# Nanobody design against a halobacterial SWIM-type domain

A loop glutamate, next in sequence to an arginine, is the landmark of this site on a SWIM-type domain-containing protein from Halobacteria. The binder is a nanobody of 113 residues. All structures and effects on binding described here are computed predictions, and none has been measured.

Target sequence: MSSESIQPDVEPRTVRAATEHMTVIEEAPALFSVTTQSGSEYTVDLREGVCSCHDYRNREPEGGCKHLRRTRMEVGQVDVETLTAELERTASELEMSAEQLEQKAQNFNEEASSLEAAIDRLQEVAR

Starting nanobody: DVQLQASGGGSVQAGGSLRLSCVASQNAFSIKVAGWYRQVPGSQRERVALILIEYIYYAGSVEGRFTISRDNAKNSIYLQMNNLKPEDSAVYYCRAIGDREYWGQGTQVTVSS

Modelled complex:
């Protein structure tokens, strides 16, 4: 069954790699400097699949940290068609979930309005 | 240019130890990556240990048995190999990345069962 979290099939690190501002500069063959929006700079050795960032050092996530994933995107090592299809499915699933939550909220508002009307009528009868 | 010379290989019985050395020909200039790799004939070269900036990474098969270290004063990196196993037999290469990638010529390690 679905979890409490809306975590679709796409790895969150891939989404962050695609969407966050990062400047990727090659400093030597397969060695990159990745500067983030906050100004932090990390070193990626793309040949070895390692990064100096906290996430990689402590977790070594399968498929790499967001800096590794971004660097692969920048150098053309990512299957764009497959990634785009996965992101499109994820966006559709989030839109469906949002619609379901909106409907639930509308149902609660209708129930509350019905109760308010019943209270008003009871108060009029009790007069 | 930087030239790397690896040494310290040899033959040892299983359970034994060896220490590999790799000396750079010049004072280090912008060396950000240093590491040890190994290759068995007919196979791809595999990473054994890597220093990225100040952080160290090991292959799972050697973690706890091998230790990479660096001595900047001697322009050297080392690989201490303890509790050696026959599957550790290979040619070991050192690598450094500064302004470009440099490789040593290799040193043979042979571990007898």
């Amino acid at each position: 069954m679905s979890s409490e979290s809306i975590q679709p099939d796409v790895e969150p690190r891939t989404v962050r790699a695609a969407t966050e501002h990062m400047t990727v500069i090659e400093e030597a063959p397969a060695l990159f400097s990745v500067t983030t929006q906050s100004g932090s700079e990390y070193t990626v050795d793309l040949r070895e699949g390692v990064c100096s960032c906290h996430d990689y050092r402590n977790r070594e996530p399968e498929g790499g940290c967001k800096h590794l994933r971004r660097t692969r995107m920048e150098v053309g090592q990512v299957d764009v068609e497959t990634l785009t299809a996965e992101l499109e499915r994820t966006a559709s699933e989030l839109e469906m979930s949002a619609e379901q939550l909106e409907q639930k909220a509308q149902n609660f508002n209708e129930e509350a309005s019905s109760l308010e009307a019943a209270i008003d009528r009871l108060q009029e009868v009790a007069r | 240019d930087v030239q790397l010379q690896a040494s310290g290989g040899g033959s040892v019985q299983a359970g034994g130890s060896l220490r590999l050395s790799c000396v750079a020909s010049q004072n280090a200039f912008s060396i950000k990556v240093a590491g040890w790799y190994r290759q068995v004939p007919g196979s791809q070269r595999e990473r054994v240990a890597l220093i990225l900036i100040e952080y160290i990474y090991y292959a799972g098969s050697v973690e706890g048995r091998f230790t990479i270290s660096r001595d900047n004063a001697k322009n050297s990196i080392y690989l201490q190999m303890n509790n050696l196993k026959p599957e550790d037999s290979a040619v070991y290469y050192c690598r450094a990345i500064g302004d470009r990638e440099y490789w040593g010529q290799g040193t043979q390690v042979t571990v007898s069962s």

Residues are numbered sequentially along each chain, not by an antibody scheme. In the starting model, the loop glutamate, target E48, meets binder Y37, R47, L50 and R95. Both chains have an arginine at position 47, and target R47 pairs with binder E101. On one side, binder K32, V33 and I97 gather around target L31. On the other, CDR2 lies across target T43, V50, C51, S52, Y56 and R57. All replacements are in the binder, and each mutant is made from and compared with the current lead, initially the starting nanobody.

1. The mutant combines V33I, Y55N and R95E. V33 in CDR1 rests on target L31, Y55 in CDR2 lies against target S52 and R57, and R95 in CDR3 forms salt bridges with target D45 and E48. The combination is predicted to be severely damaging, and no reliable pose emerges. A glutamate facing two carboxylates could be repelled, but the three effects cannot be separated.

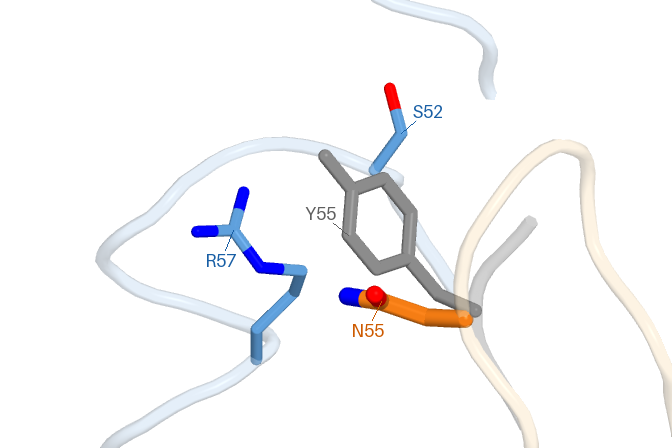
Y55N near target S52 and R57, with the mutant laid onto the earlier pose (in close-ups, the old side chain is gray, the new one orange and target residues blue). Each close-up shows one of several predicted models, with close polar atoms joined by dashes; only those that persist from model to model count as bonds in the text.

2. G98A adds a methyl group to a CDR3 glycine that only grazes target A28. The replacement is predicted to be tolerated, with no clear gain, and the lead is unchanged. Alanine makes the same marginal contact, while binder R47 picks up a hydrogen bond to the backbone of target E48. There seems to be room here for a small side chain.

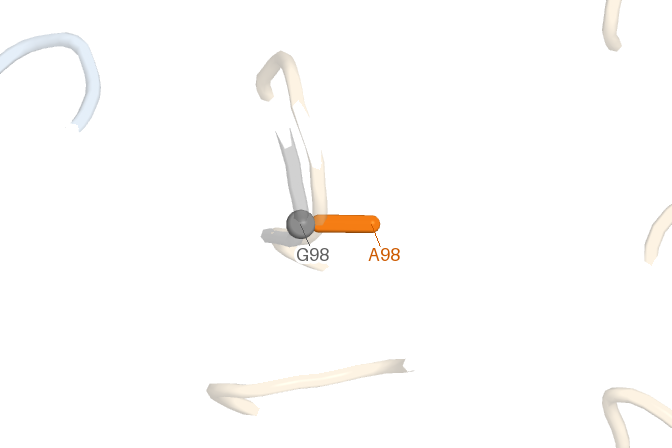
G98A, with no target residue close enough to be drawn.

3. K32Y, Y55H and Y57M are made together. K32 in CDR1 pairs with target E27 and touches L31, while Y55 contacts target S52 and R57. Y57 in CDR2 leans on target Y56 and hydrogen-bonds to the backbone of C51. The calculation disfavors this mutant and cannot place it with confidence. Losing a positive charge and two tyrosine rings may weaken both flanks at once.

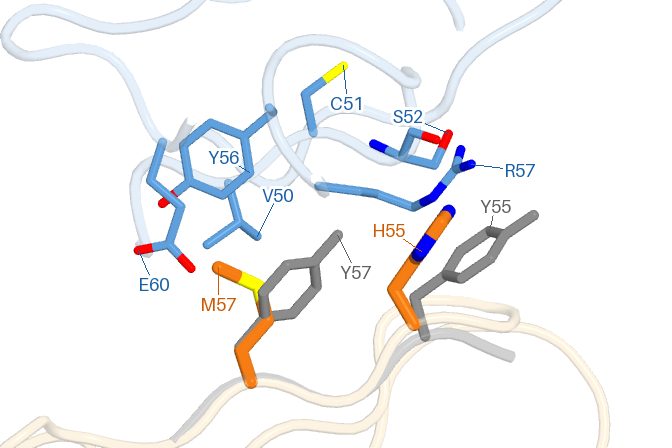
Y57M and Y55H, laid onto the earlier pose, near target C51, S52, Y56 and R57.

4. V33K replaces the valine on target L31, and E101D shortens the CDR3 glutamate that pairs with target R47. Together they are predicted to destabilize the complex strongly. With no dependable pose, the cause is open: lysine brings charge to a nonpolar contact, and aspartate has less reach than glutamate.

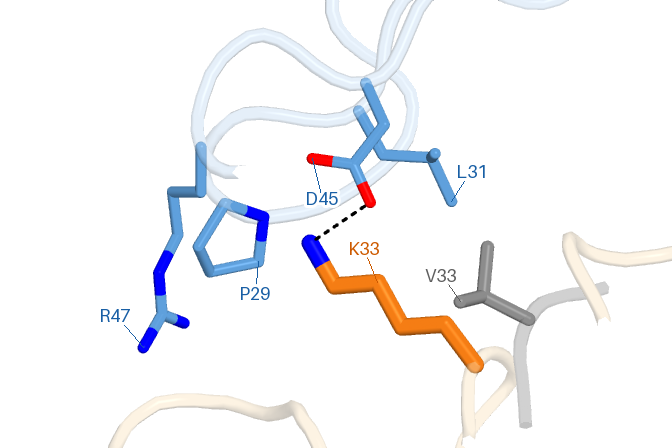
V33K near target P29, L31, D45 and R47.

5. This mutant carries K32N, Y55W and G98Y. The old residues contact target E27 and L31 (K32), S52 and R57 (Y55) and, faintly, A28 (G98). Binding is predicted to be greatly impaired, and the model settles on no convincing arrangement. Asparagine cannot form a salt bridge and the two larger side chains may crowd the surface, though none of these effects is isolated.

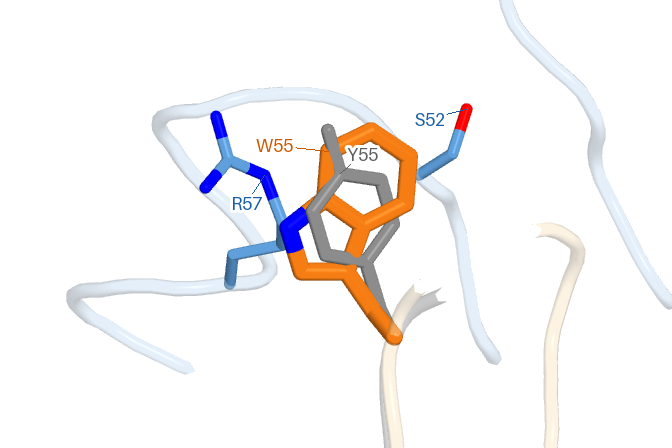
Y55W beside target S52 and R57.

6. R95G removes the side chain that bridges target D45 and E48 while sitting near the like charge of target R47. This single replacement is strongly disfavored by the calculation. No trustworthy pose remains, which suggests that pairing with the acidic patch is worth much more than any repulsion from the neighboring arginine.

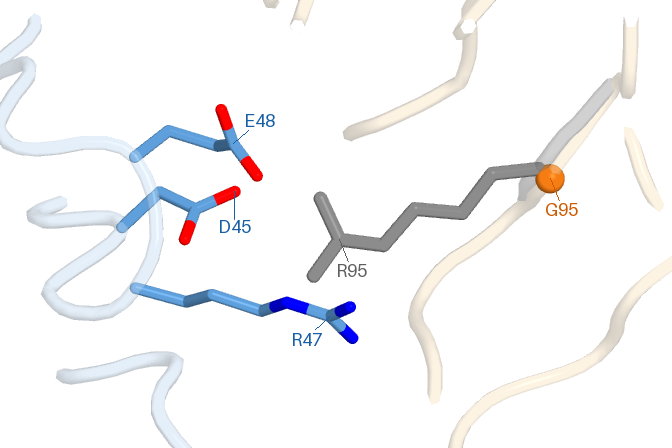
R95G, laid onto the earlier pose, facing target D45, R47 and E48.

7. V33K is made alone, changing the valine that touches target L31. It is predicted to be highly damaging, and the binder has no well-defined placement. This replacement is therefore enough to account for a loss like that of mutant 4. A long, charged side chain probably fits poorly against the leucine, even with target acids nearby.

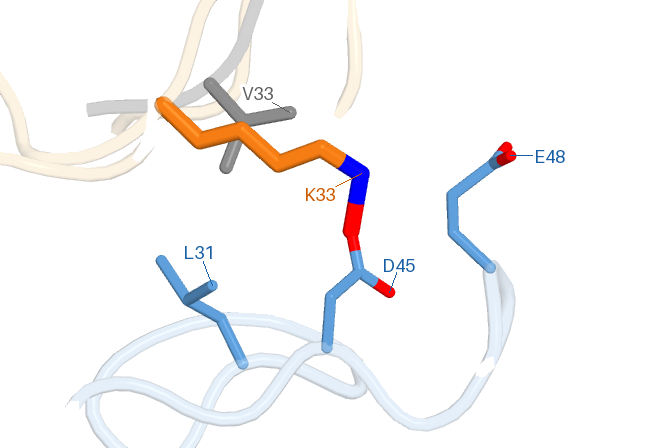
V33K with target L31, D45 and E48.

8. I97V trims a methyl group from the CDR3 isoleucine on target L31, and G98A again replaces the glycine at the edge of target A28. The pair is predicted to improve binding and becomes the current lead. V97 still touches L31, A98 still grazes A28, and the hydrogen bond from binder R47 to the target E48 backbone reappears. Since G98A alone is neutral, the gain presumably comes from I97V or from the combination, but the contacts do not explain it.

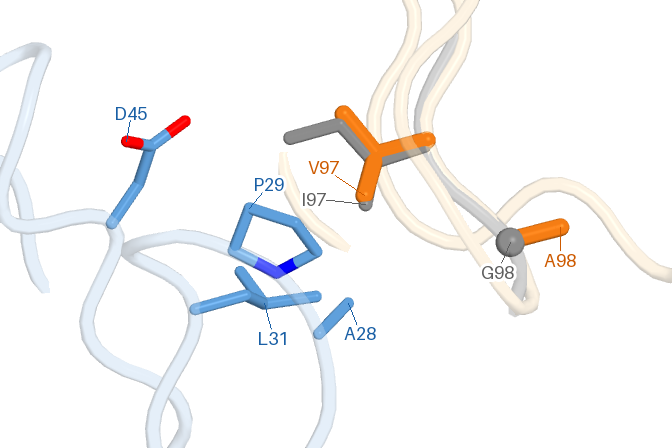
I97V and G98A near target A28, P29, L31 and D45.

9. V33F, L50W and E101Y introduce three aromatic rings. V33 contacts target L31, L50 in CDR2 contacts target E48 and V50, and E101 pairs with target R47. The calculation heavily disfavors the result and finds no secure pose. Crowding at two packing positions and the loss of a salt bridge are all plausible contributors.

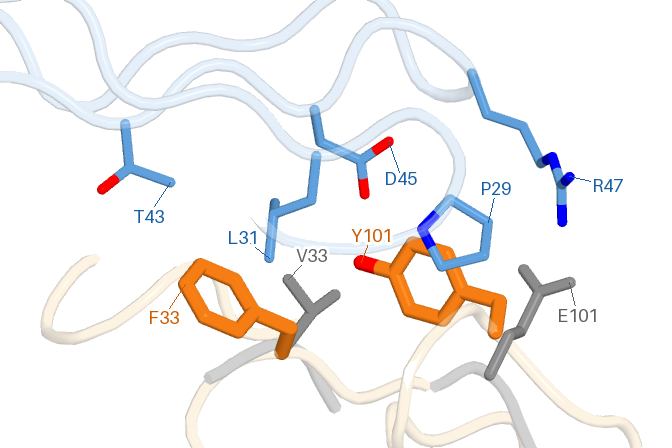
E101Y and V33F, laid onto the earlier pose, near target L31, D45 and R47.

10. D99F replaces a CDR3 aspartate that just brushes target A28 and P29. It is predicted to impair binding, and the pose becomes uncertain. Such slight contacts do not account for the loss. The aspartate may help shape the loop or suit an exposed position better than phenylalanine does.

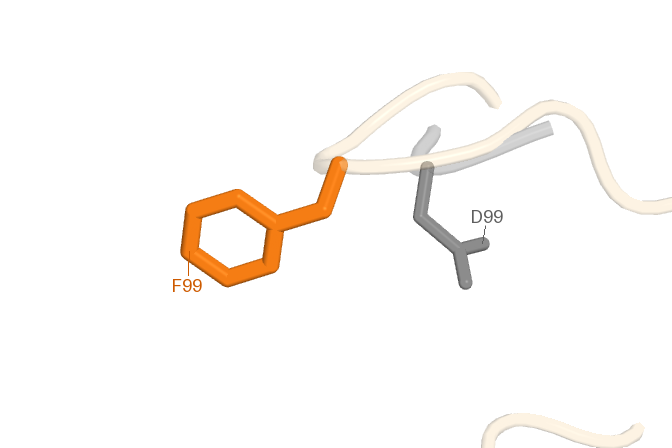
D99F, with no target residue near enough to be shown.

11. R95Y puts a neutral ring in place of the arginine paired with target D45 and E48. A large destabilization of the complex is predicted, again without a credible pose. Taken with R95G, this suggests that bulk cannot substitute for positive charge here.

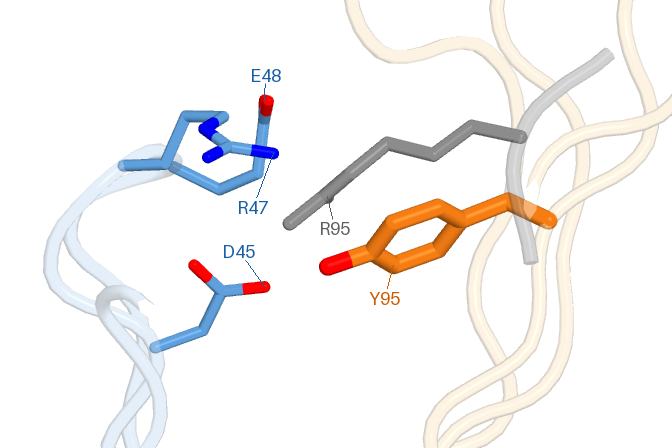
R95Y opposite target D45, R47 and E48.

12. Y55D exchanges the tyrosine lying on target S52 and R57 for a short acid. The replacement is predicted to be damaging. D55 touches target R57 and forms a salt bridge with it, but the S52 contact disappears, as does the hydrogen bond from binder Y57 to target C51. An exposed ion pair apparently does not repay the loss of the ring's broad surface.

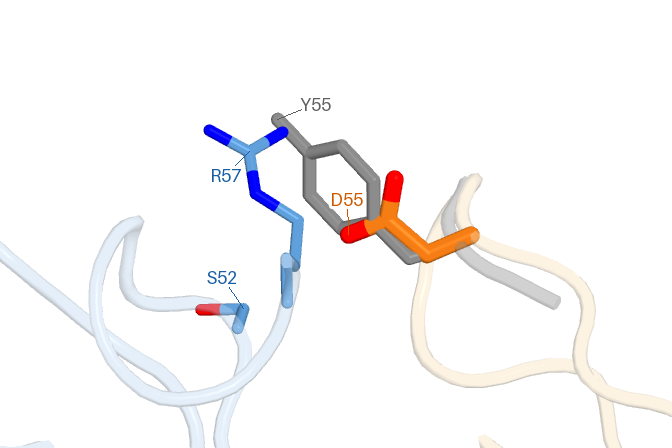
Y55D next to target S52 and R57.

13. Y55F and Y57D alter both CDR2 tyrosines, the first touching target S52 and R57 and the second target C51 and Y56. This mutant is predicted to destabilize the complex. F55 lies against target Y56 and R57, while D57 loses the tyrosine's contacts and sits near the like charge of target E60. Binder L50 also leaves target E48, and R95 gains contact with target R47. Repulsion at position 57 is a reasonable explanation, although Y55F may share the cost.

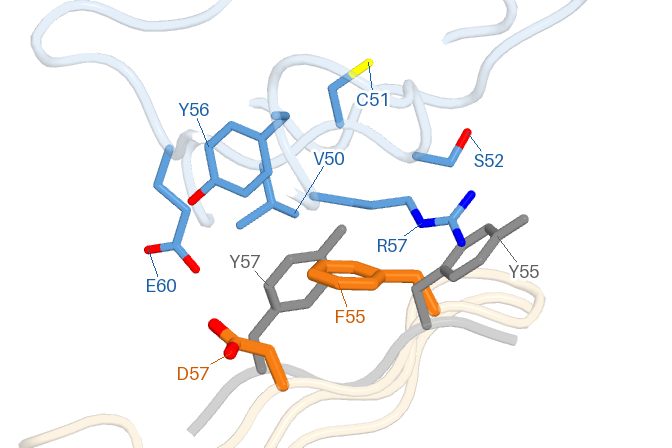
Y57D and Y55F near target C51, S52, Y56, R57 and E60.

14. Y55R places an arginine where the tyrosine meets target S52 and R57. It is predicted to impair binding severely, and no pose can be trusted. The likely cause is a positive charge facing target R57 on top of the lost ring, which would also explain why it fares worse than Y55D.

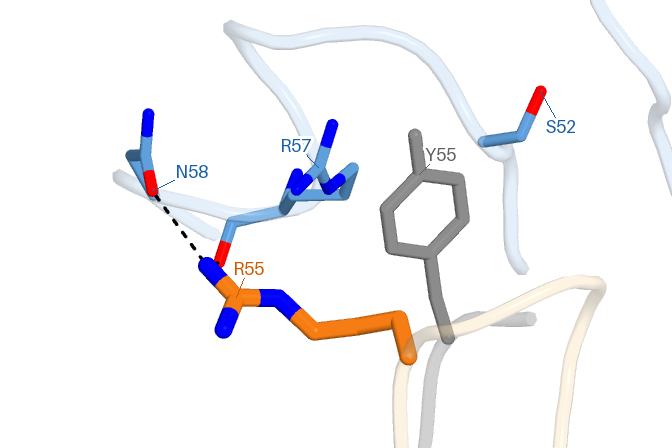
Y55R with target S52, R57 and N58.

15. Y57F removes the hydroxyl from the tyrosine that hydrogen-bonds to the target C51 backbone and rests on target Y56. The replacement is predicted to be advantageous and is carried forward in the current lead. The hydrogen bond is gone, but F57 now contacts both Y56 and R57 of the target. The ring seems to be the useful part, and may settle better without a polar group to satisfy.

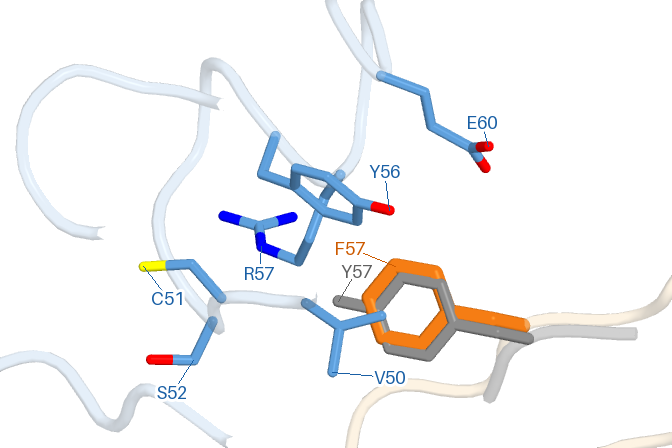
Y57F among target V50, C51, S52, Y56, R57 and E60.

16. A98P changes the alanine that skims target A28, and E101D shortens the partner of target R47. The calculation disfavors the pair. D101 keeps the salt bridge, while P98 has no consistent contact with the target. Proline may constrain CDR3 awkwardly, or the shorter acid may pair less well; this mutant cannot distinguish the two.

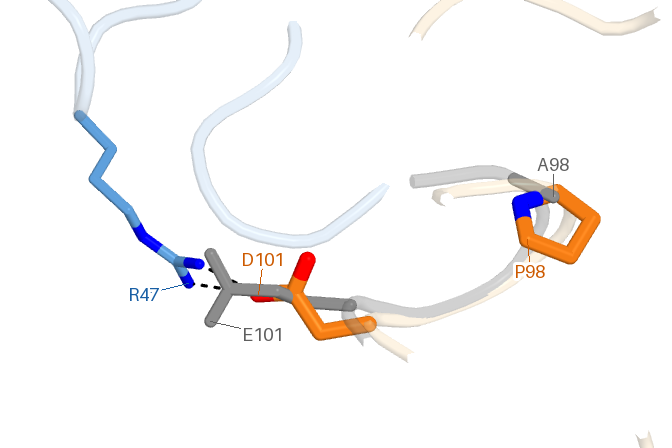
E101D and A98P, shown with target R47.

17. I53V and I56P in CDR2 are combined with V97L. I53 touches target T43, binder I56 has no regular target contact, and V97 in the current lead only lightly meets target A28 and L31. The set is predicted to stabilize the complex, and all three replacements join the lead. V53 stays on T43, P56 remains clear of the target, and L97 sits firmly against A28 and L31. Binder F57 gains target V50, and R95 gains target R47. Meanwhile, binder K32 loses its salt bridge to target E27, binder R47 its packing on target E48, and L50 its contact with target V50. Fuller packing by leucine or a stiffer CDR2 could be responsible, but no replacement is isolated.

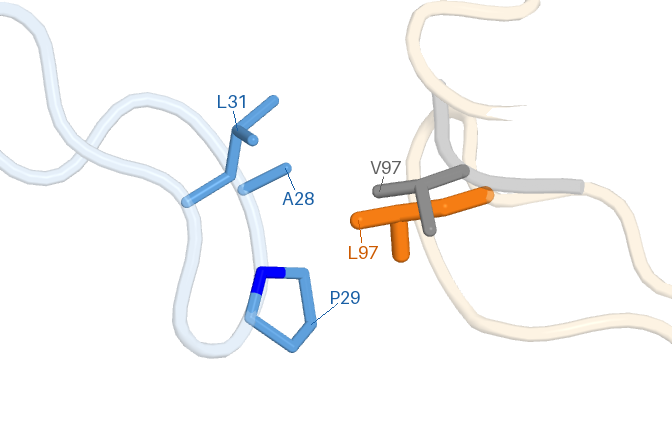
V97L beside target A28, P29 and L31.

18. R95Y is made in this new background, where the arginine pairs with target E48 and lies against target R47. Binding is predicted to be impaired, though less sharply than in mutant 11. Y95 touches and hydrogen-bonds to target R47 but cannot form the salt bridge to E48. Binder K32 regains its pairing with target E27, and binder R47 trades its hydrogen bond to the target E48 backbone for packing on that residue. The new contacts apparently fail to make up for the missing charge.

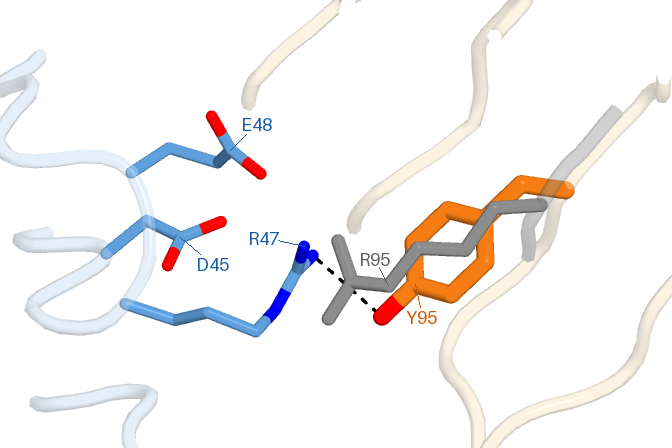
R95Y in the new background, with target D45, R47 and E48.

The best design is mutant 17, which differs from the start by I53V, I56P, Y57F, V97L at a position that began as isoleucine, and G98A. It is predicted to bind far better than the starting nanobody, with moderate confidence in the modelled interface.

Final nanobody: DVQLQASGGGSVQAGGSLRLSCVASQNAFSIKVAGWYRQVPGSQRERVALILVEYPFYAGSVEGRFTISRDNAKNSIYLQMNNLKPEDSAVYYCRALADREYWGQGTQVTVSS

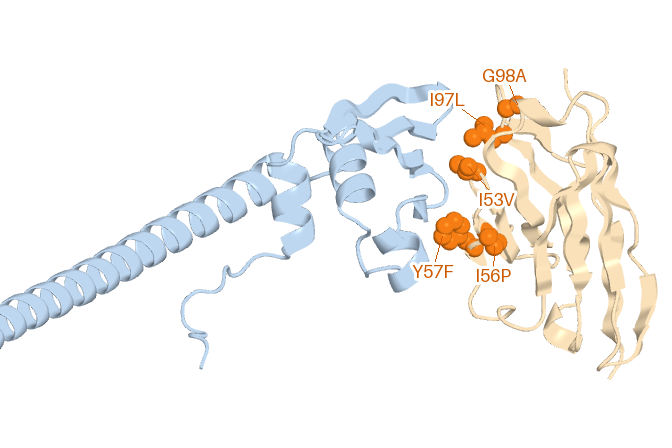
The final complex, with the target pale blue, the binder pale orange and side chains that differ from the start as orange spheres.

The predictions favor a binder that meets target E48 with positive charge. Arginine at position 95 has the clearest support, since every mutant lacking it is disfavored. In the final model, binder R47 also pairs with E48, Y37 hydrogen-bonds to it and L50 covers it, while E101 supplies an acid for target R47.

On the flanks, the predictions favor nonpolar packing. Target A28 and L31 suit aliphatic side chains such as V33 and L97, with a small residue at binder position 98. Binder L52 and V53 cover the strand surface around target T43, although L52 is never varied. Aromatic rings suit the stretch from target V50 to R57, with tyrosine at binder position 55 and phenylalanine at 57. The replacements to avoid are lysine at 33, a charge of either sign at 55, phenylalanine at 99 and, less certainly, an acid at 57. Individual polar contacts are a weaker guide, since the design is predicted to improve while giving up both the hydrogen bond to target C51 and the salt bridge to target E27.